Scientist: The starting design is an 84-residue minibinder against a ferritin/DPS domain-containing protein from an unclassified Bacterioplanoides.

Target: MFIATQSTTSEKRSQKLISLLKTVADNERQTHKLYTDFLQSSHSISDDITDLCHTALHEDKSHFDEILACLKRLEATSHSQQAQKLFFTPEYPLTTENLLQHLRDIEAFSVKAYNEICNISMEYDYQVFDLSYRNMNENLAHLDFVSNLLNNLHAGERL

Starting binder: DRLSRREILEIFDEFMQILDDLRERYNASKDYRERYEIYKERNALVHAFFEANFGYFRDGSPNRPVVIRILKRLFRSAEDFNRQ

This is the structural model for those sequences.
């Protein structure tokens, strides 16, 4: 018995890219909401933290919109894939610590997913690579920011 | 777009020095706002570099293997930068 593999490699690459892009799009939607929820909390936070949170949530919205435009192009030529859903946004208020923990976890996962998208797309789709590279680096900045907030909170410092 | 492979690599090596200088500024900073702005500056420079020098992805270009090598170096540099 002989199995031909040539067309399945290209199809598998495209399907994996679409699946990963859908995953990061959902992650960006979730972090956008979580930063918004953090800003709407009633505890006092510094102007610097407020400004960075606004920057991060606006970047996550932009990431989401860019990914959707990218998916529209890619799905015109490929089968649809379902996003891997590893996180969900809670429907009731979280503590400050739990909000930051969710943000950290989702940002870290998005960085790894964008890293894989970069690796897959590098030789085959420069537009996907450029988008994913930029978004990965912005989410690394978000992860650094949120991780430092969590460290400060665990050390008993005010935000 | 008549640059030789060597000329493309020389331009990229100069660009990598700029990114190394940014990494040193990032490593020296303890200020979250400053570190955040350094990430944004690096992203803007990388995006501008690709728009100015390579005109985006080219199938069939004789320079495509060099561009892919540059992208691999840039990707690994970002991983090293962010693992600090």
């Amino acid at each position: 018995m002989f199995i031909a593999t040539q067309s399945t490699t290209s199809e598998k690459r495209s399907q994996k890219l679409i699946s990963l892009l859908k995953t990061v799009a959902d992650n960006e939607r979730q972090t956008h909401k979580l930063y918004t929820d953090f800003l709407q909390s009633s505890h006092s936070i510094s102007d610097d933290i407020t400004d960075l949170c606004h920057t991060a949530l606006h970047e996550d919205k932009s990431h989401f919109d860019e990914i959707l435009a990218c998916l529209k192009r890619l799905e015109a030529t490929s089968h649809s894939q379902q996003a891997q859903k590893l996180f969900f946004t809670p429907e009731y208020p979280l503590t400050t610590e739990n909000l930051l923990q969710h943000l950290r976890d989702i940002e870290a996962f998005s960085v790894k997913a964008y890293n894989e998208i970069c690796n897959i797309s590098m030789e085959y789709d420069y537009q996907v690579f450029d988008l994913s590279y930029r978004n990965m680096n912005e989410n690394l900045a978000h992860l650094d920011f949120v991780s430092n907030l969590l460290n400060n909170l665990h050390a008993g410092e005010r935000l | 777009d008549r640059l030789s492979r060597r000329e493309i690599l020389e331009i990229f090596d100069e660009f990598m020095q700029i990114l190394d200088d940014l990494r040193e500024r990032y490593n020296a900073s303890k200020d979250y706002r400053e570190r955040y702005e350094i990430y944004k500056e690096r992203n803007a420079l990388v995006h501008a570099f690709f728009e100015a020098n390579f005109g985006y992805f080219r199938d069939g270009s004789p320079n495509r293997p060099v561009v892919i090598r540059i992208l691999k170096r840039l990707f690994r540099s970002a991983e090293d930068f962010n693992r600090q």

How does it sit?

Colleague: Its second and third helices lie against a mostly helical surface. Binder Tyr32 and Tyr36 rest on target Leu52, while binder Leu71, Leu74 and Phe75 cover target Met122, Phe129 and Tyr133. All structures and binding changes here are computed predictions, not observations.

Scientist: What do I8L and H47S do in the first trial?

Colleague: Binder Ile8 has no lasting target contact, and His47 leans on target Arg134. Predicted binding is improved, so this becomes the parent sequence, the base for further mutations. Leu8 stays off the interface and Ser47 only grazes Arg134, so the contacts don't explain the gain.

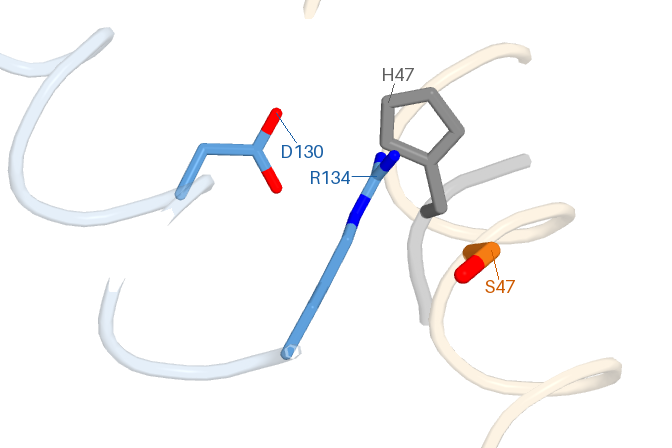
H47S near target Asp130 and Arg134, with the old side chain gray, the new one orange and target residues blue. In every panel, a dashed line is a polar contact in that particular model; only those that persist from model to model count as bonds in the text.

Scientist: And R33E with E79K?

Colleague: Binder Arg33 forms a salt bridge with target Asp48, and Glu79 hydrogen-bonds to target Asn115. Predicted affinity is lower, so neither is kept. Glu33 puts a negative charge beside Asp48, probably causing repulsion, though Lys79 also loses the hydrogen bond.

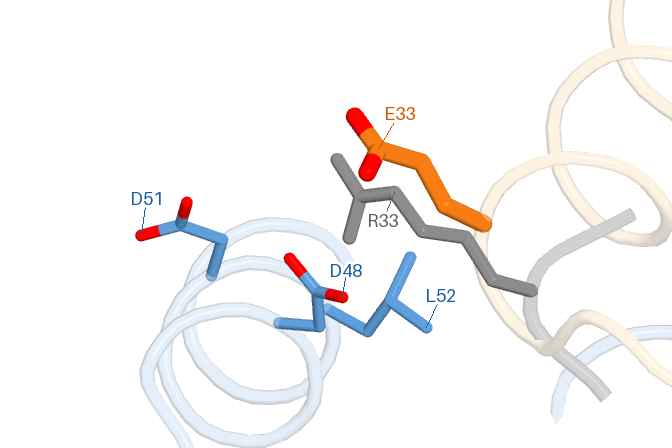
R33E with target Asp48, Asp51 and Leu52.

Scientist: What about N43Y and F75W?

Colleague: Binder Asn43 touches target Asn137, and Phe75 covers a patch including target Cys118, Met122 and Met136. The pair is computed to be unfavorable and is dropped. Tyr43 hydrogen-bonds to target Arg134 and Trp75 to target Asn115, but the added bulk may fit poorly.

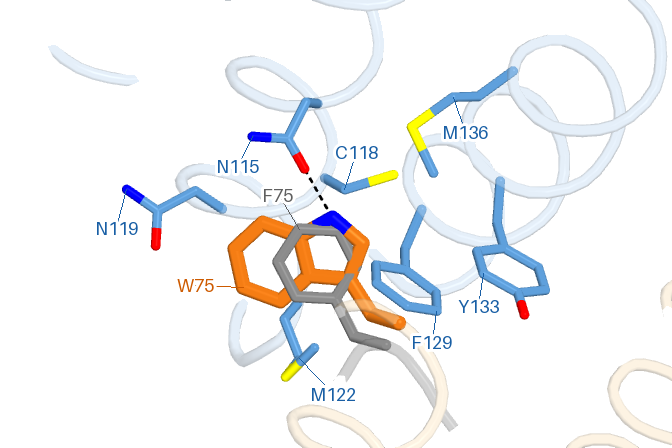
F75W among target Asn115, Cys118, Met122 and Tyr133.

Scientist: How do Y32F, N63F and R83P fare?

Colleague: Binder Tyr32 nestles against target Ile49, Leu52, Phe145 and Asn148; the loop residues Asn63 and Arg83 make no persistent contact. This design is predicted to bind more tightly and becomes the parent sequence. Phe32 keeps the same neighbours, and the new loop residues stay clear. That largely nonpolar patch may prefer a ring without a hydroxyl, but no mutation is isolated.

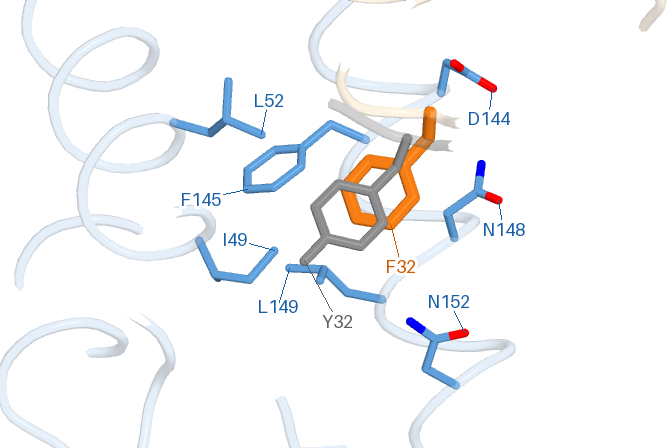
Y32F against target Ile49, Leu52, Phe145 and Asn148.

Scientist: What happens with R42V and F75E?

Colleague: Binder Arg42 hydrogen-bonds to target Tyr133, and Phe75 spans target Asn115, Cys118, Asn119, Met122 and Phe129. Predicted binding is essentially unchanged, and the parent sequence stays. Val42 loses its predecessor's bond, but Glu75 bonds to Asn119 while still touching Met122 and Phe129, which may compensate.

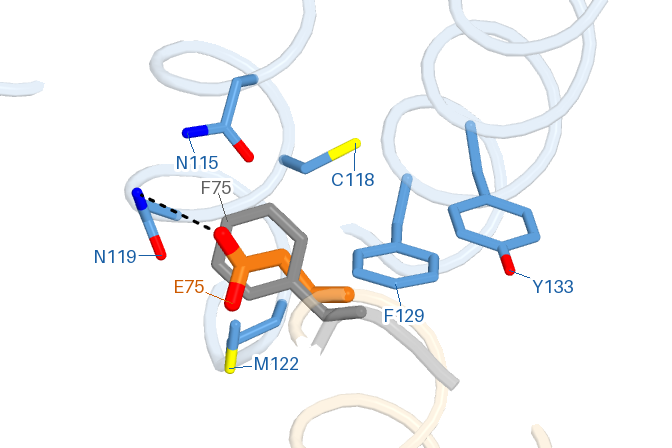
F75E near target Asn119, Met122 and Phe129.

Scientist: And Y39M alone?

Colleague: Binder Tyr39 lies on target Leu140 and Ala141. Predicted affinity is higher, and the mutation is carried forward. Met39 contacts target Asn137 and Ala141, while binder Asn43 gains a hydrogen bond to the backbone of target Arg134, and binder Phe81 reaches Leu140. The flexible side chain may let its neighbours settle better.

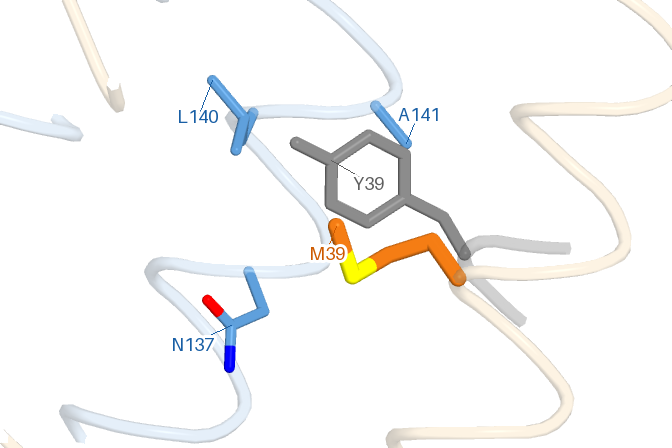
Y39M beside target Asn137, Leu140 and Ala141.

Scientist: What comes of S61P with I68V?

Colleague: Binder Ser61 sits in a loop off the interface, and Ile68 touches target Glu123. Together they are predicted to impair binding and are discarded. Val68 still meets Glu123, so the contacts reveal little; proline might strain the loop.

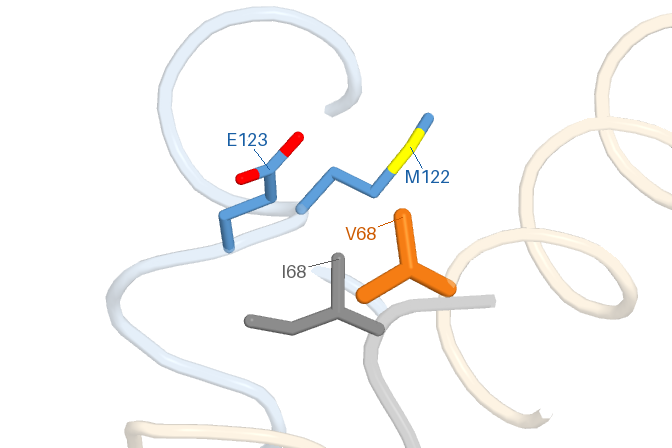
I68V near target Met122 and Glu123.

Scientist: How about M39L and F81Y?

Colleague: Binder Met39 touches target Asn137 and Ala141, and Phe81 touches target Leu140. Predicted binding is sharply reduced, so the parent sequence stands. Leu39 trades Asn137 for Leu140, where Tyr81 remains, and binder Tyr36 loses its hydrogen bonds to target Glu59 and His142. Branched leucine may shift the helix, though Tyr81 could contribute.

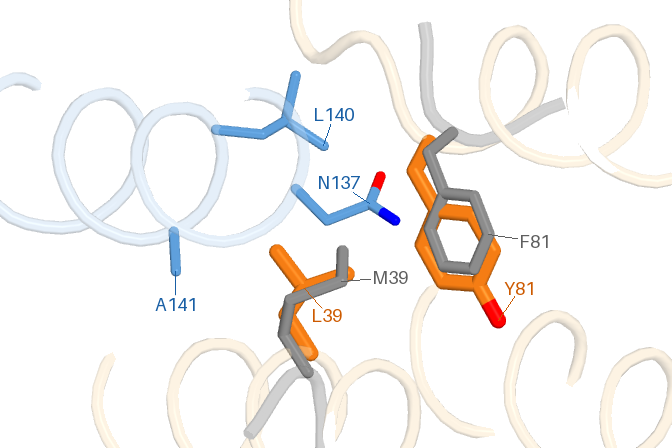
M39L and F81Y with target Asn137, Leu140 and Ala141.

Scientist: What do L71W and F75Q do?

Colleague: Binder Leu71 and Phe75 share target Met122 and Phe129, and Leu71 also reaches target Tyr126. The variant is predicted to bind far more weakly and is set aside. Trp71 loses Tyr126, and Gln75 exchanges packing for hydrogen bonds to target Asn115 and Asn119. Since glutamate at 75 retains some packing and seems tolerated, lost nonpolar contact or tryptophan's bulk is a likelier cause than polarity alone.

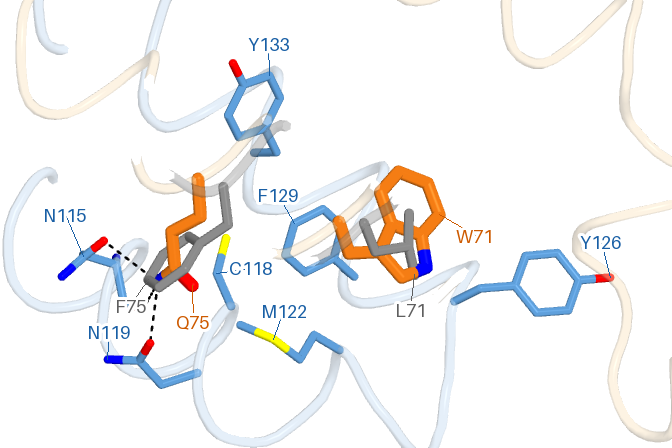
F75Q and L71W around target Asn115, Asn119, Met122 and Phe129.

Scientist: And F32H with K72N?

Colleague: Binder Phe32 occupies the patch around target Ile49 and Leu52, and Lys72 pairs with target Glu123. Predicted affinity is lower, and neither is retained. His32 hydrogen-bonds to target Asn148 but leaves Ile49, while neutral Asn72 cannot make the salt bridge. Either loss could matter.

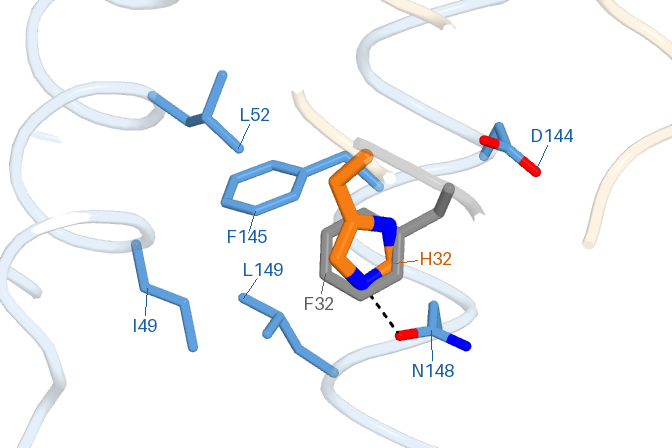
F32H among target Ile49, Leu52, Phe145 and Asn148.

Scientist: What about Y26Q and Q84K?

Colleague: Binder Tyr26 just brushes target Asp144, and Gln84 has no stable partner. The combination is computed to be unfavorable and is dropped. Neither new residue engages the target. Packing shifts at binder Phe32, Tyr36 and Met39, suggesting an indirect effect.

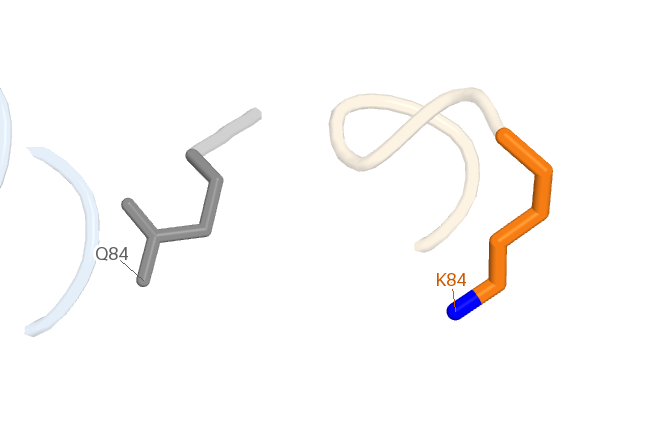
Q84K, with the old binder laid onto the new pose and no target residue close enough to draw.

Scientist: How does Y36D fare?

Colleague: Binder Tyr36 contacts target Leu52, Thr55, Ala141 and Phe145, and hydrogen-bonds to target Glu59 and His142. The mutation is predicted to impair binding severely, so tyrosine stays. Asp36 retains only the Leu52 packing and brings like charge near Glu59. Lost packing, lost bonds and repulsion probably combine.

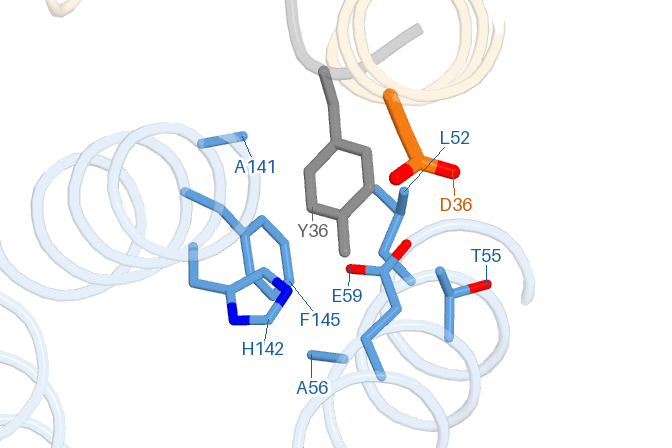
Y36D with target Leu52, Glu59, His142 and Phe145.

Scientist: What follows from F54W, L74K and F75I?

Colleague: Binder Phe54 touches target Tyr126, Leu74 holds target Tyr133 through packing and a backbone hydrogen bond, and Phe75 covers the target's Met122 patch. Predicted affinity is much lower, and none is kept. Trp54 stays on Tyr126, but Lys74 disengages and Ile75 takes over Tyr133, suggesting the helix slips.

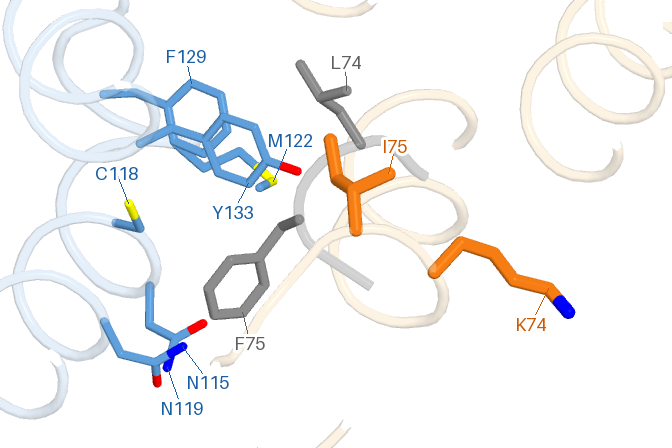
F75I and L74K near target Met122, Phe129 and Tyr133.

Scientist: And L74I with P83Q?

Colleague: Binder Leu74 sits on target Tyr133, while Pro83 skims target Leu140. The pair is computed to be strongly unfavorable and is discarded. Ile74 preserves leucine's contacts and Gln83 makes none, which hardly explains so large a drop. Binder Ser77 does lose its hydrogen bond to Tyr133, so branching nearer the backbone may disturb the local fit.

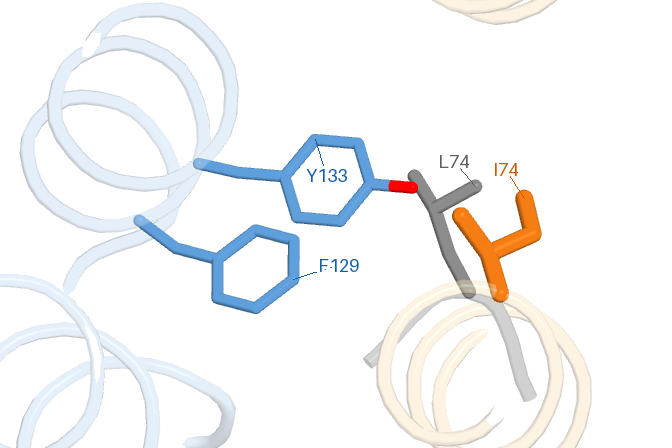
L74I beside target Phe129 and Tyr133.

Scientist: What about F57V, L74Y and Q84D?

Colleague: Binder Phe57 rests on target Tyr126 and Leu74 on target Tyr133, while Gln84 is free. Predicted binding is greatly reduced, leaving the parent sequence in place. Val57 scarcely reaches Tyr126, and neither Tyr74 nor Asp84 holds the target. Weaker packing against those target tyrosines is a plausible cause.

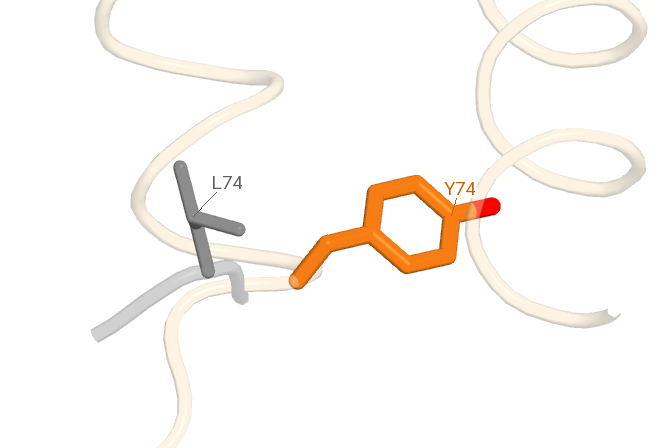
L74Y, with the old binder laid onto the new pose and no target residue close enough to draw.

Scientist: Which design is best overall?

Colleague: The one carrying I8L, Y32F, Y39M, H47S, N63F and R83P. It is predicted to bind far more tightly than the start, with a confidently modelled interface.

Final binder: DRLSRRELLEIFDEFMQILDDLRERYNASKDFRERYEIMKERNALVSAFFEANFGYFRDGSPFRPVVIRILKRLFRSAEDFNPQ

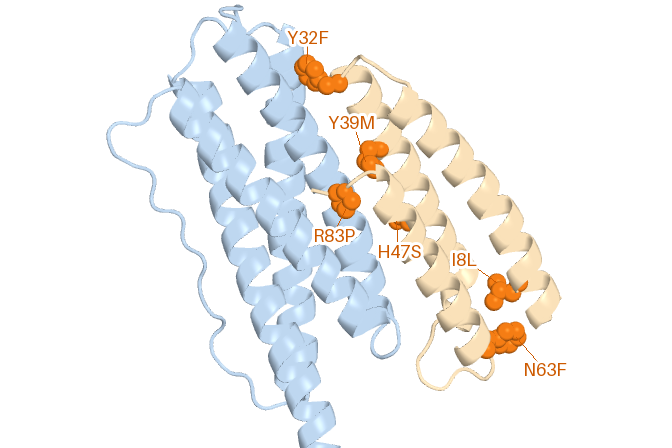
The whole final complex, with the target pale blue, the binder pale orange and side chains that differ from the start as orange spheres.

Scientist: So what does this target want from a binder?

Colleague: On the binder's second helix, the predictions favor tyrosine at 36, packing while bonding to target Glu59 and His142, and flexible methionine at 39. Only those preferences rest on single mutations. Combined mutations suggest a nonpolar ring at 32, a positive charge at 33 facing target Asp48, and an aromatic at 57 against target Tyr126.

On the third helix, they favor leucines at 71 and 74, with Leu74 and Ser77 holding target Tyr133, and a side chain at 75 that reaches target Met122 and Phe129, as phenylalanine does. They disfavor acidic residues facing target Asp48 or Glu59 and, more tentatively, leucine at 39, tryptophan at 71 or 75, and replacing Leu74.